Interviewer: A helical glutamate, approached by both antibody chains at once, marks this site on a bacterial integron gene cassette protein.

The target sequence is: MSKAANELNPEEIAHLLFNILSLAVDRKNTALERMPVARPVVAEGRKRPRKAELLYITKQTDSPGQFKIDIDWPTERLAIKNHYLVRSVVYLDGSGIELKLGASLEPQRFAFADHQLVLQAAQKAIATYQ

The starting antibody Fv is: VH: EVQLVESGAEVKKPGASVKVSCKASGYTSTFSSSTWVRQAPGQGLEWMGWIFFNSGSTNYAQRLQGRVTMTTDTSTSTAYMELRSLRSDDTAVYYCARNDLLLLLQESSYKQPWGQGTLVTVSS VL: DIQMTQSPSSLSASVGDRVTITCRASQSVSKYLNWYQQKPGKAPKLLISAASRLASGVPSRFSGSGSGTDFTLTISSLQPDDFATYYCQQRNLSPYTFGQGTKLEIK

How do the two meet?

Designer: Every structure and binding verdict here is predicted, not measured. H: and L: mark the antibody's heavy and light chains, each numbered sequentially; unprefixed residues are the target's. That glutamate, Glu12, belongs to an acidic patch with Glu7 and Glu11. The light chain covers the loop at Leu8 and Asn9, while the heavy chain follows the helix past His15 and Leu16 to Leu23.

Interviewer: Are H:F52S, L:R53I and L:R91K together a gain or a loss for binding?

Designer: Seemingly a large loss, with no reliable model of the complex. Originally, H:Phe52 in CDR-H2 rests against Glu12 and His15, L:Arg53 forms a salt bridge with Glu7, and L:Arg91 forms one with Glu12. Removing a ring and a positive charge could both hurt, and lysine may not reproduce arginine's geometry.

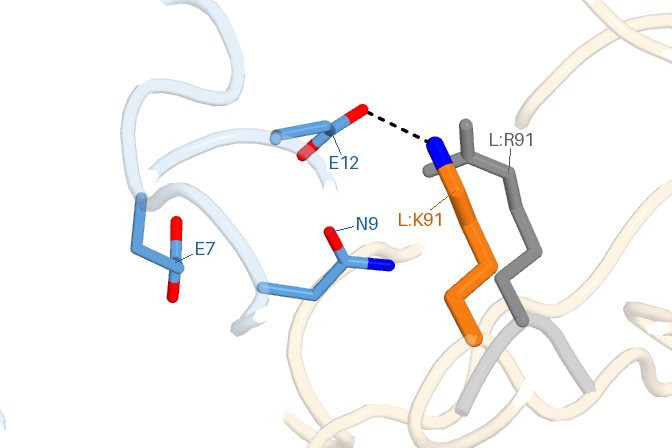
L:R91K is shown near Glu7, Asn9 and Glu12, with the old side chain grey, the new one orange and target residues blue. The close-ups each come from a single predicted structure, whose polar contacts are dashed; the text goes by what most predictions agree on, which may be fewer bonds.

Interviewer: Do H:F52W and H:L104I damage the interface?

Designer: Yes, predicted binding suffers badly, and no dependable pose emerges. Tryptophan may be too bulky beside His15, while isoleucine changes the branching where H:Leu104, in CDR-H3, meets Glu7 and Leu8.

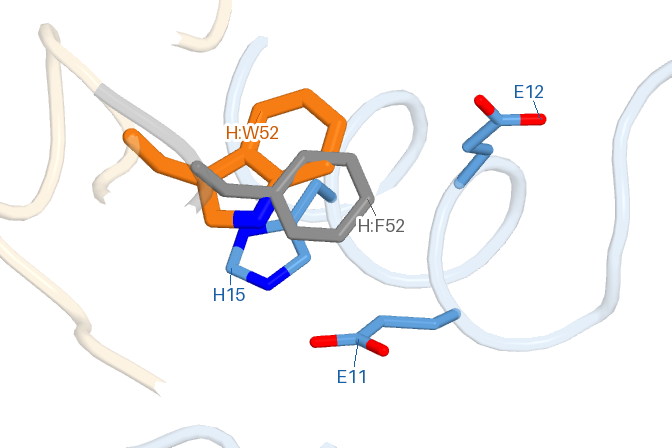
H:F52W is shown with Glu11, Glu12 and His15.

Interviewer: Comment on whether H:F52I, L:S49T and L:N92V favour binding.

Designer: They strongly disfavour it in the prediction, leaving the placement uncertain. Isoleucine lacks the flat face that met His15, and threonine might disturb the hydrogen bond from framework L:Ser49 to Glu7. L:Asn92 has no stable contact to lose.

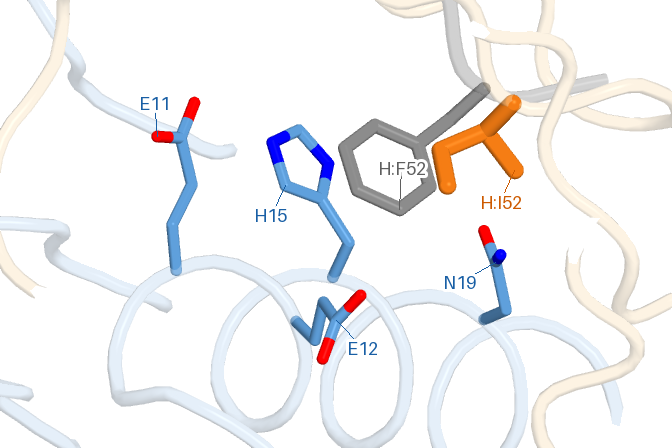
H:F52I is shown with Glu11, Glu12, His15 and Asn19.

Interviewer: Describe how the design with H:N59I and H:L104I binds compared with the current lead, still the starting antibody.

Designer: It is predicted to bind more weakly. H:Ile59 reaches His15, where asparagine only grazed Glu11, and H:Ile104 keeps the leucine's partners. However, H:Asn99 loses its hydrogen bond to Glu12, and H:Leu105 leaves Leu16. Since a pose survives with H:L104I here, tryptophan looks the likelier culprit in the earlier pair.

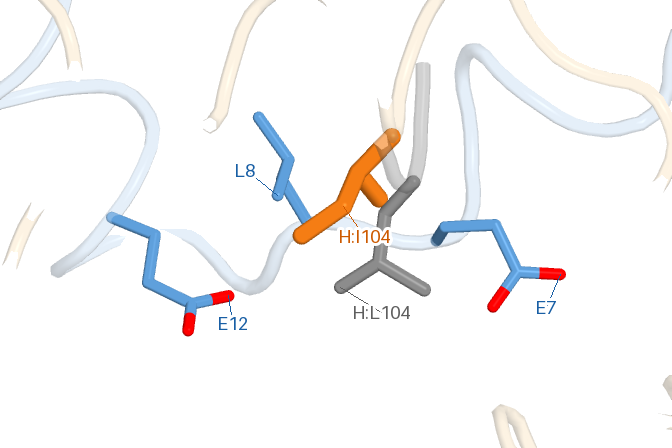
H:L104I is shown with Glu7, Leu8 and Glu12.

Interviewer: Tag H:S57K with H:L101F as better, worse or a tie.

Designer: Worse, as modelled. H:Lys57 leans on His15, which serine only brushed. In CDR-H3, H:Phe101 keeps Glu12 but trades Leu16 for Leu8, so the ring may fit the helix less well than leucine.

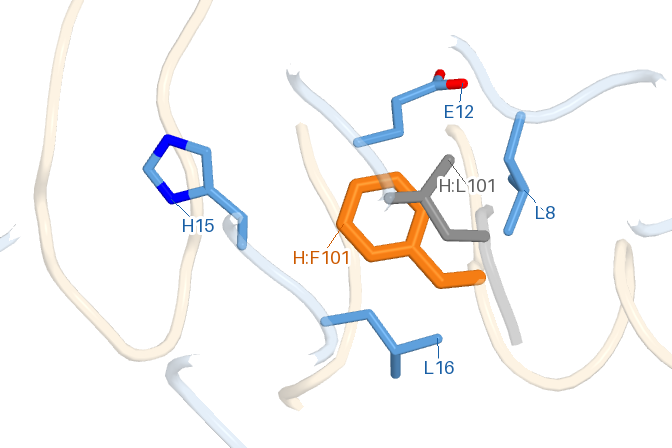
H:L101F is shown with Leu8, Glu12, His15 and Leu16.

Interviewer: Is H:T30R with H:F52Y a gain or a loss?

Designer: Seemingly a gain, and both carry forward as the current lead. In CDR-H1, threonine hardly reached Asn19, whereas the longer H:Arg30 lies against Leu23 and forms a salt bridge with Asp26. H:Tyr52 leaves Glu12 but keeps a ring on His15, which H:Trp50 and H:Leu101 now also touch. These additions appear to outweigh lost hydrogen bonds to Glu7 and Glu12, though neither mutation can be credited alone.

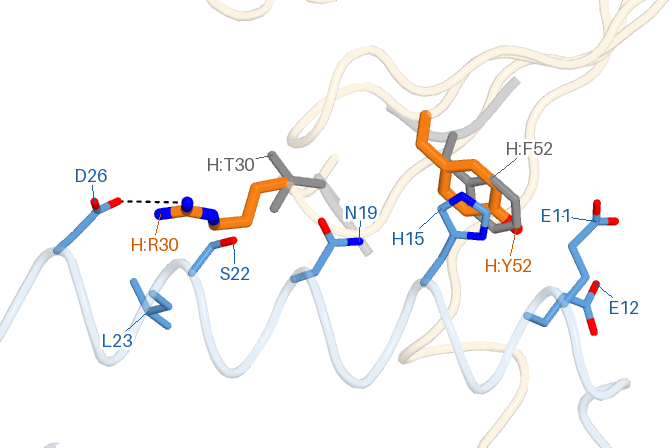
H:F52Y and H:T30R are shown with target residues including His15, Leu23 and Asp26.

Interviewer: Do H:R30F, H:Y52I and L:Y32S damage the interface?

Designer: Yes, binding likely suffers severely; the model finds no convincing arrangement. The Asp26 salt bridge becomes impossible and the ring beside His15 goes. So does L:Tyr32 in CDR-L1, which covers Leu8, Asn9 and Pro10 and hydrogen-bonds to the Leu8 backbone.

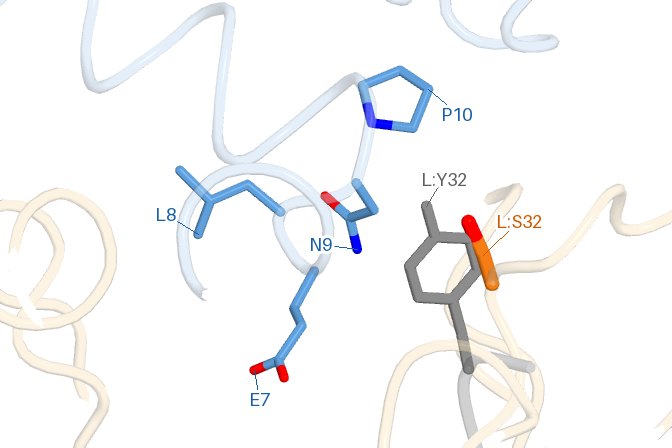
L:Y32S is shown with Glu7, Leu8, Asn9 and Pro10.

Interviewer: Do H:Y52R and H:E107V favour or disfavour binding?

Designer: They sharply disfavour predicted binding. H:Arg52 still meets His15, but H:Trp50 loses Glu11 and His15, and H:Ser55 loses Lys59. H:Val107 gives up only faint contacts with Lys3 and Ala5. The light chain gains hydrogen bonds, yet a flexible, charged side chain may support its CDR-H2 neighbours less well than tyrosine.

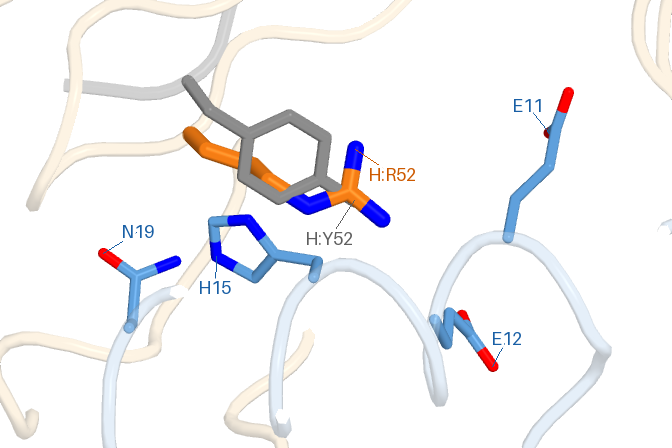
H:Y52R is shown with Glu11, Glu12, His15 and Asn19.

Interviewer: How does the design with H:L101W, L:R53I and L:L93M compare with the current lead?

Designer: It is expected to bind more weakly. Like phenylalanine, H:Trp101 settles on Leu8 and Glu12, giving up His15 and Leu16. H:Leu104 and H:Leu105 both lose Leu8, which suggests crowding. L:Ile53 touches Glu7, where the lead's arginine touches Ala5, and L:Met93 stays out of contact.

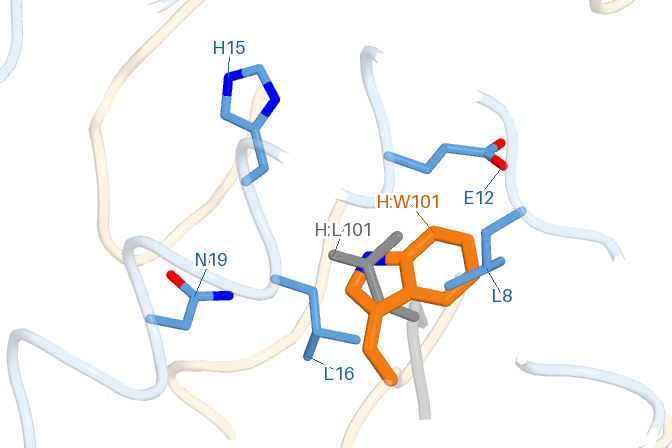
H:L101W is shown with Leu8, Glu12, His15, Leu16 and Asn19.

Interviewer: Better, worse or tie for H:R30T, H:Y52M and H:L104F?

Designer: Far worse by prediction, without a trustworthy pose. Threonine forfeits the reach to Leu23 and Asp26, methionine offers His15 no ring, and phenylalanine adds bulk beside Leu8. Their shares of the loss cannot be separated.

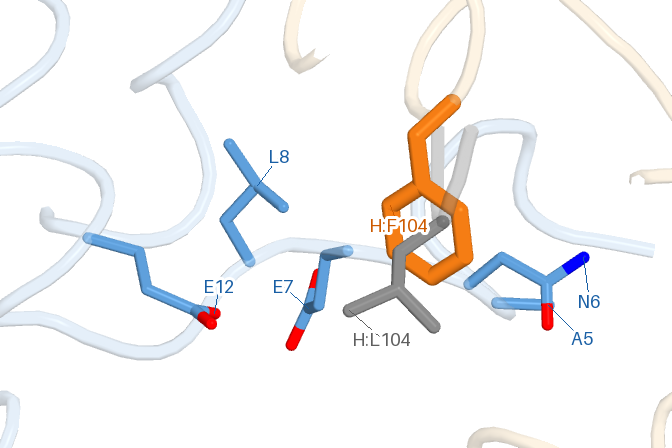
H:L104F is shown with Ala5, Asn6, Glu7, Leu8 and Glu12.

Interviewer: Are H:Y52I, H:S108D and L:Y96F a gain or a loss?

Designer: Seemingly a heavy loss, with the docking unresolved. Besides the ring at His15, this removes the hydroxyl through which L:Tyr96, in CDR-L3, hydrogen-bonds to Asn9 and Glu11. H:Ser108 has no regular partner, though aspartate adds negative charge against an acidic target patch.

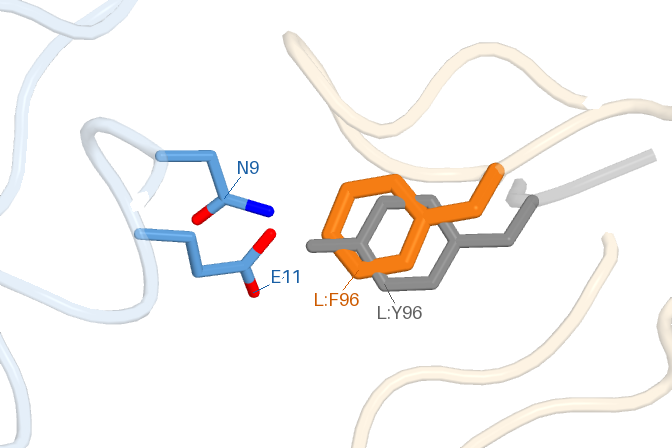
L:Y96F is shown with Asn9 and Glu11.

Interviewer: Do H:N59G and L:Y32R damage the interface?

Designer: No, binding likely holds at about the same level, so the current lead stays. L:Arg32 gives up Pro10 but keeps Leu8, Asn9 and the backbone hydrogen bond, suggesting that a long donor can stand in for tyrosine. H:Gly59 sheds only a marginal Glu11 contact. Elsewhere, L:Ser94 loses its bond to Glu11, while L:Ala50 picks up Glu7.

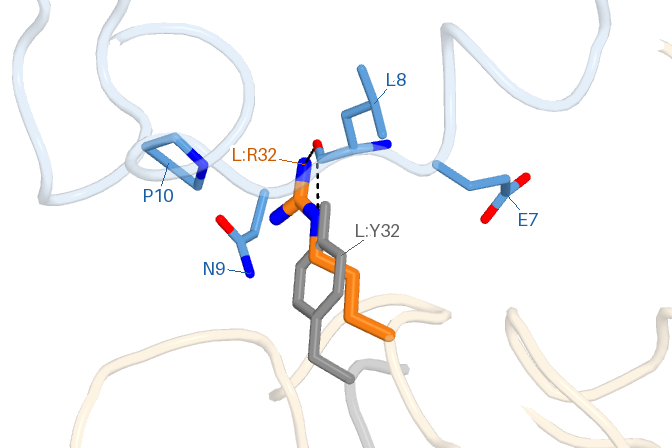
L:Y32R is shown with Glu7, Leu8, Asn9 and Pro10.

Interviewer: Comment on whether H:Y52H, H:N54S and H:L101N favour binding.

Designer: They greatly disfavour it in the model. H:His52 stays against His15 and adds a hydrogen bond to Asn19. H:Ser54 keeps its own bond to Asn19, though it loses the packing there. Polar H:Asn101 abandons Glu12, His15 and Leu16, and that missing hydrophobic cover plausibly outweighs the new bond.

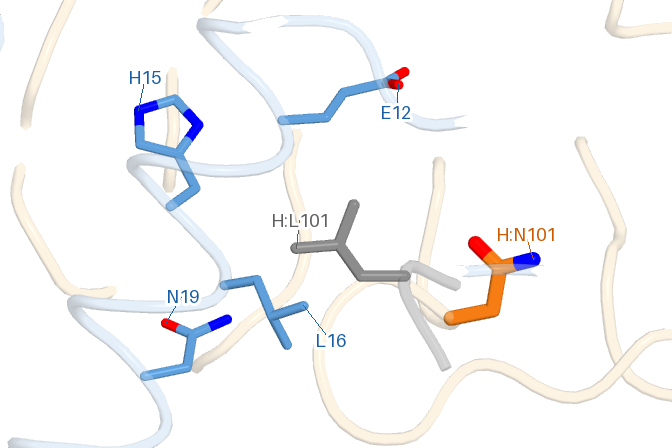
H:L101N is shown with Glu12, His15, Leu16 and Asn19.

Interviewer: Describe binding with H:Q106I, L:Y32F and L:S94T against the current lead.

Designer: It is computed to be weaker. L:Phe32 covers the same loop residues but cannot hydrogen-bond to the Leu8 backbone. L:Thr94 merely skims Glu11, to which serine was bonded, and H:Ile106 drops slight contacts with Ala5 and Asn6. The lost polar bonds may explain it, despite a new one from H:Asn54 to Ser22.

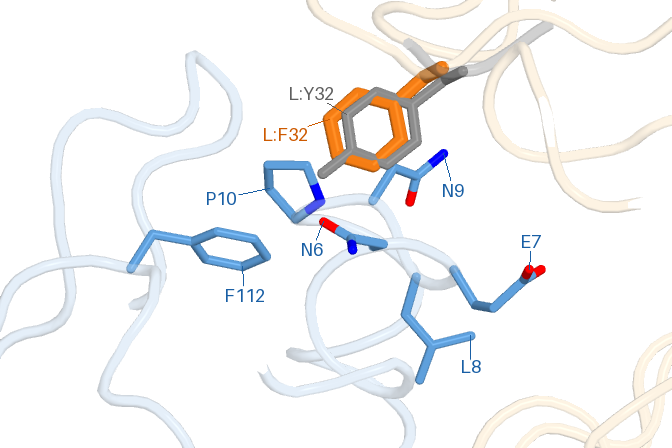
L:Y32F is shown with target residues including Leu8, Asn9 and Pro10.

Interviewer: Tag the design with H:F31R, H:Y52M and L:Y96L.

Designer: Much worse, as predicted, and no credible complex forms in the model. Three rings go at once: H:Phe31 against Asn19 and Ile20, H:Tyr52 against His15, and L:Tyr96 with its bonds to Asn9 and Glu11. Charged arginine seems a poor partner for Ile20, but nothing isolates its effect.

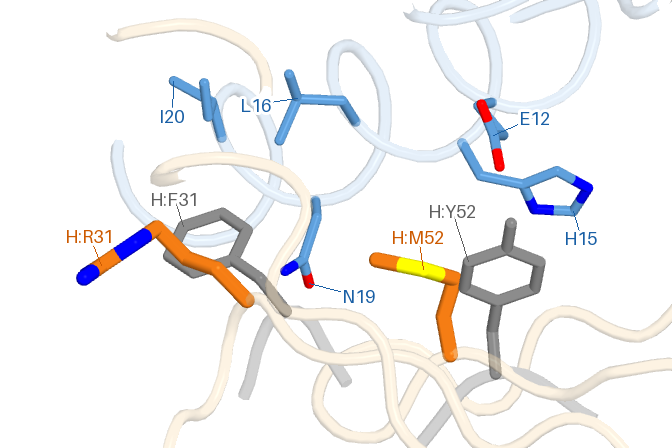
H:F31R and H:Y52M are shown with Glu12, His15, Leu16, Asn19 and Ile20.

Interviewer: Is H:L101P with L:Y32S a gain or a loss?

Designer: Seemingly a large loss. H:Pro101 retains only a trace of contact with Leu16, and L:Ser32 with Asn9. The antibody shifts, with H:Arg30 leaving Leu23 and H:Phe31 leaving Ile20. Both replacements are probably too short to fill the vacated space, and proline may also reshape CDR-H3.

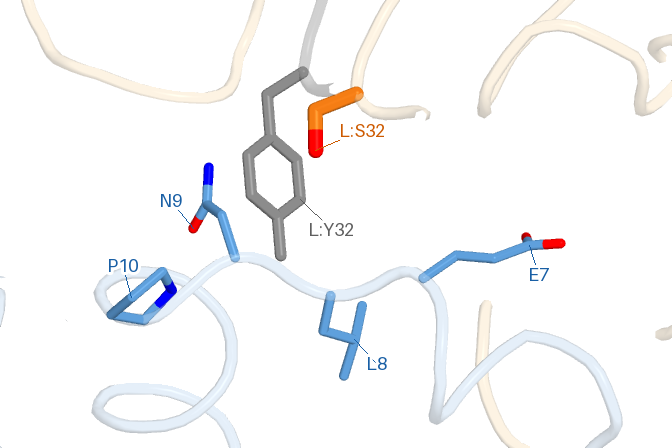
L:Y32S is shown with Glu7, Leu8, Asn9 and Pro10.

Interviewer: Do H:L104R, H:E107A and L:N92A damage the interface?

Designer: No, they likely benefit binding, and this becomes the current lead. H:Arg104 keeps the leucine's contact with Leu8 while adding a salt bridge to Glu12 and a hydrogen bond to the Glu7 backbone. H:Ala107 removes a negative charge that made only fleeting contacts, and L:Ala92 just brushes the target's Leu92. L:Ser49 regains Glu7, although H:Arg30 loses its Asp26 bridge. Arginine's mix of hydrocarbon stem and charged tip is an attractive explanation, but the alanines may contribute.

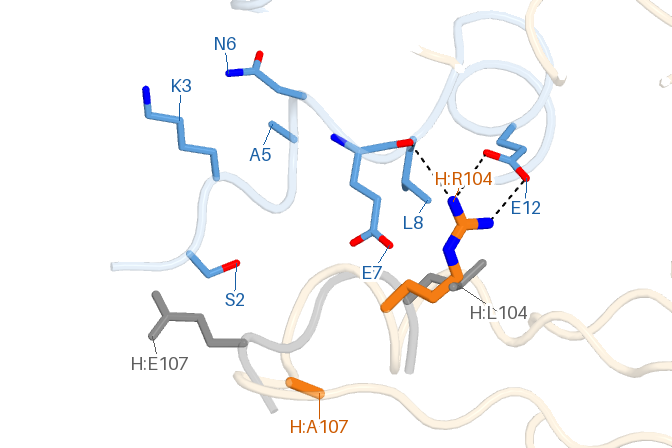
H:L104R and H:E107A are shown with target residues including Glu7, Leu8 and Glu12.

Interviewer: Which design is best overall?

Designer: That last one, carrying H:T30R, H:F52Y, H:L104R, H:E107A and L:N92A. It is predicted to bind far better than the start, with moderate confidence in the interface.

Its sequence is: VH: EVQLVESGAEVKKPGASVKVSCKASGYTSRFSSSTWVRQAPGQGLEWMGWIYFNSGSTNYAQRLQGRVTMTTDTSTSTAYMELRSLRSDDTAVYYCARNDLLLRLQASSYKQPWGQGTLVTVSS VL: DIQMTQSPSSLSASVGDRVTITCRASQSVSKYLNWYQQKPGKAPKLLISAASRLASGVPSRFSGSGSGTDFTLTISSLQPDDFATYYCQQRALSPYTFGQGTKLEIK

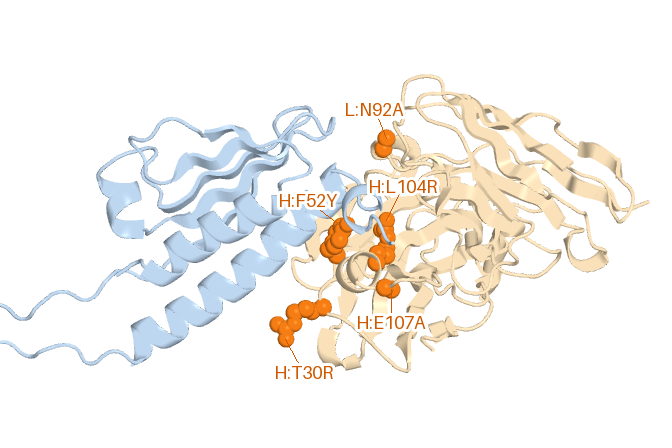
The whole final complex is shown with the target pale blue, the binder pale orange and side chains that differ from the start as orange spheres.

Interviewer: What does this target want from a binder?

Designer: The predictions favour positive charges and hydrogen-bond donors around the acidic patch. H:Arg104, L:Arg91 and H:Asn99 engage Glu12, L:Arg53 and L:Ser49 engage Glu7, and L:Tyr96 and L:Ser94 engage Glu11. Along the helix they favour close packing: tyrosine or phenylalanine at H:52 beside H:Trp50 for His15, leucine at H:101 for Leu16, H:Phe31 for Ile20 and a long H:Arg30 reaching Leu23. The Leu8 loop appears to suit a large side chain with a polar tip at L:32, either tyrosine or arginine.

Because mutations always come in groups, the cautions are inferences. The predictions argue against other residues tried at H:52, aromatic, polar or proline replacements at H:101, serine at L:32, and stripping the hydroxyl from L:Tyr32 or L:Tyr96.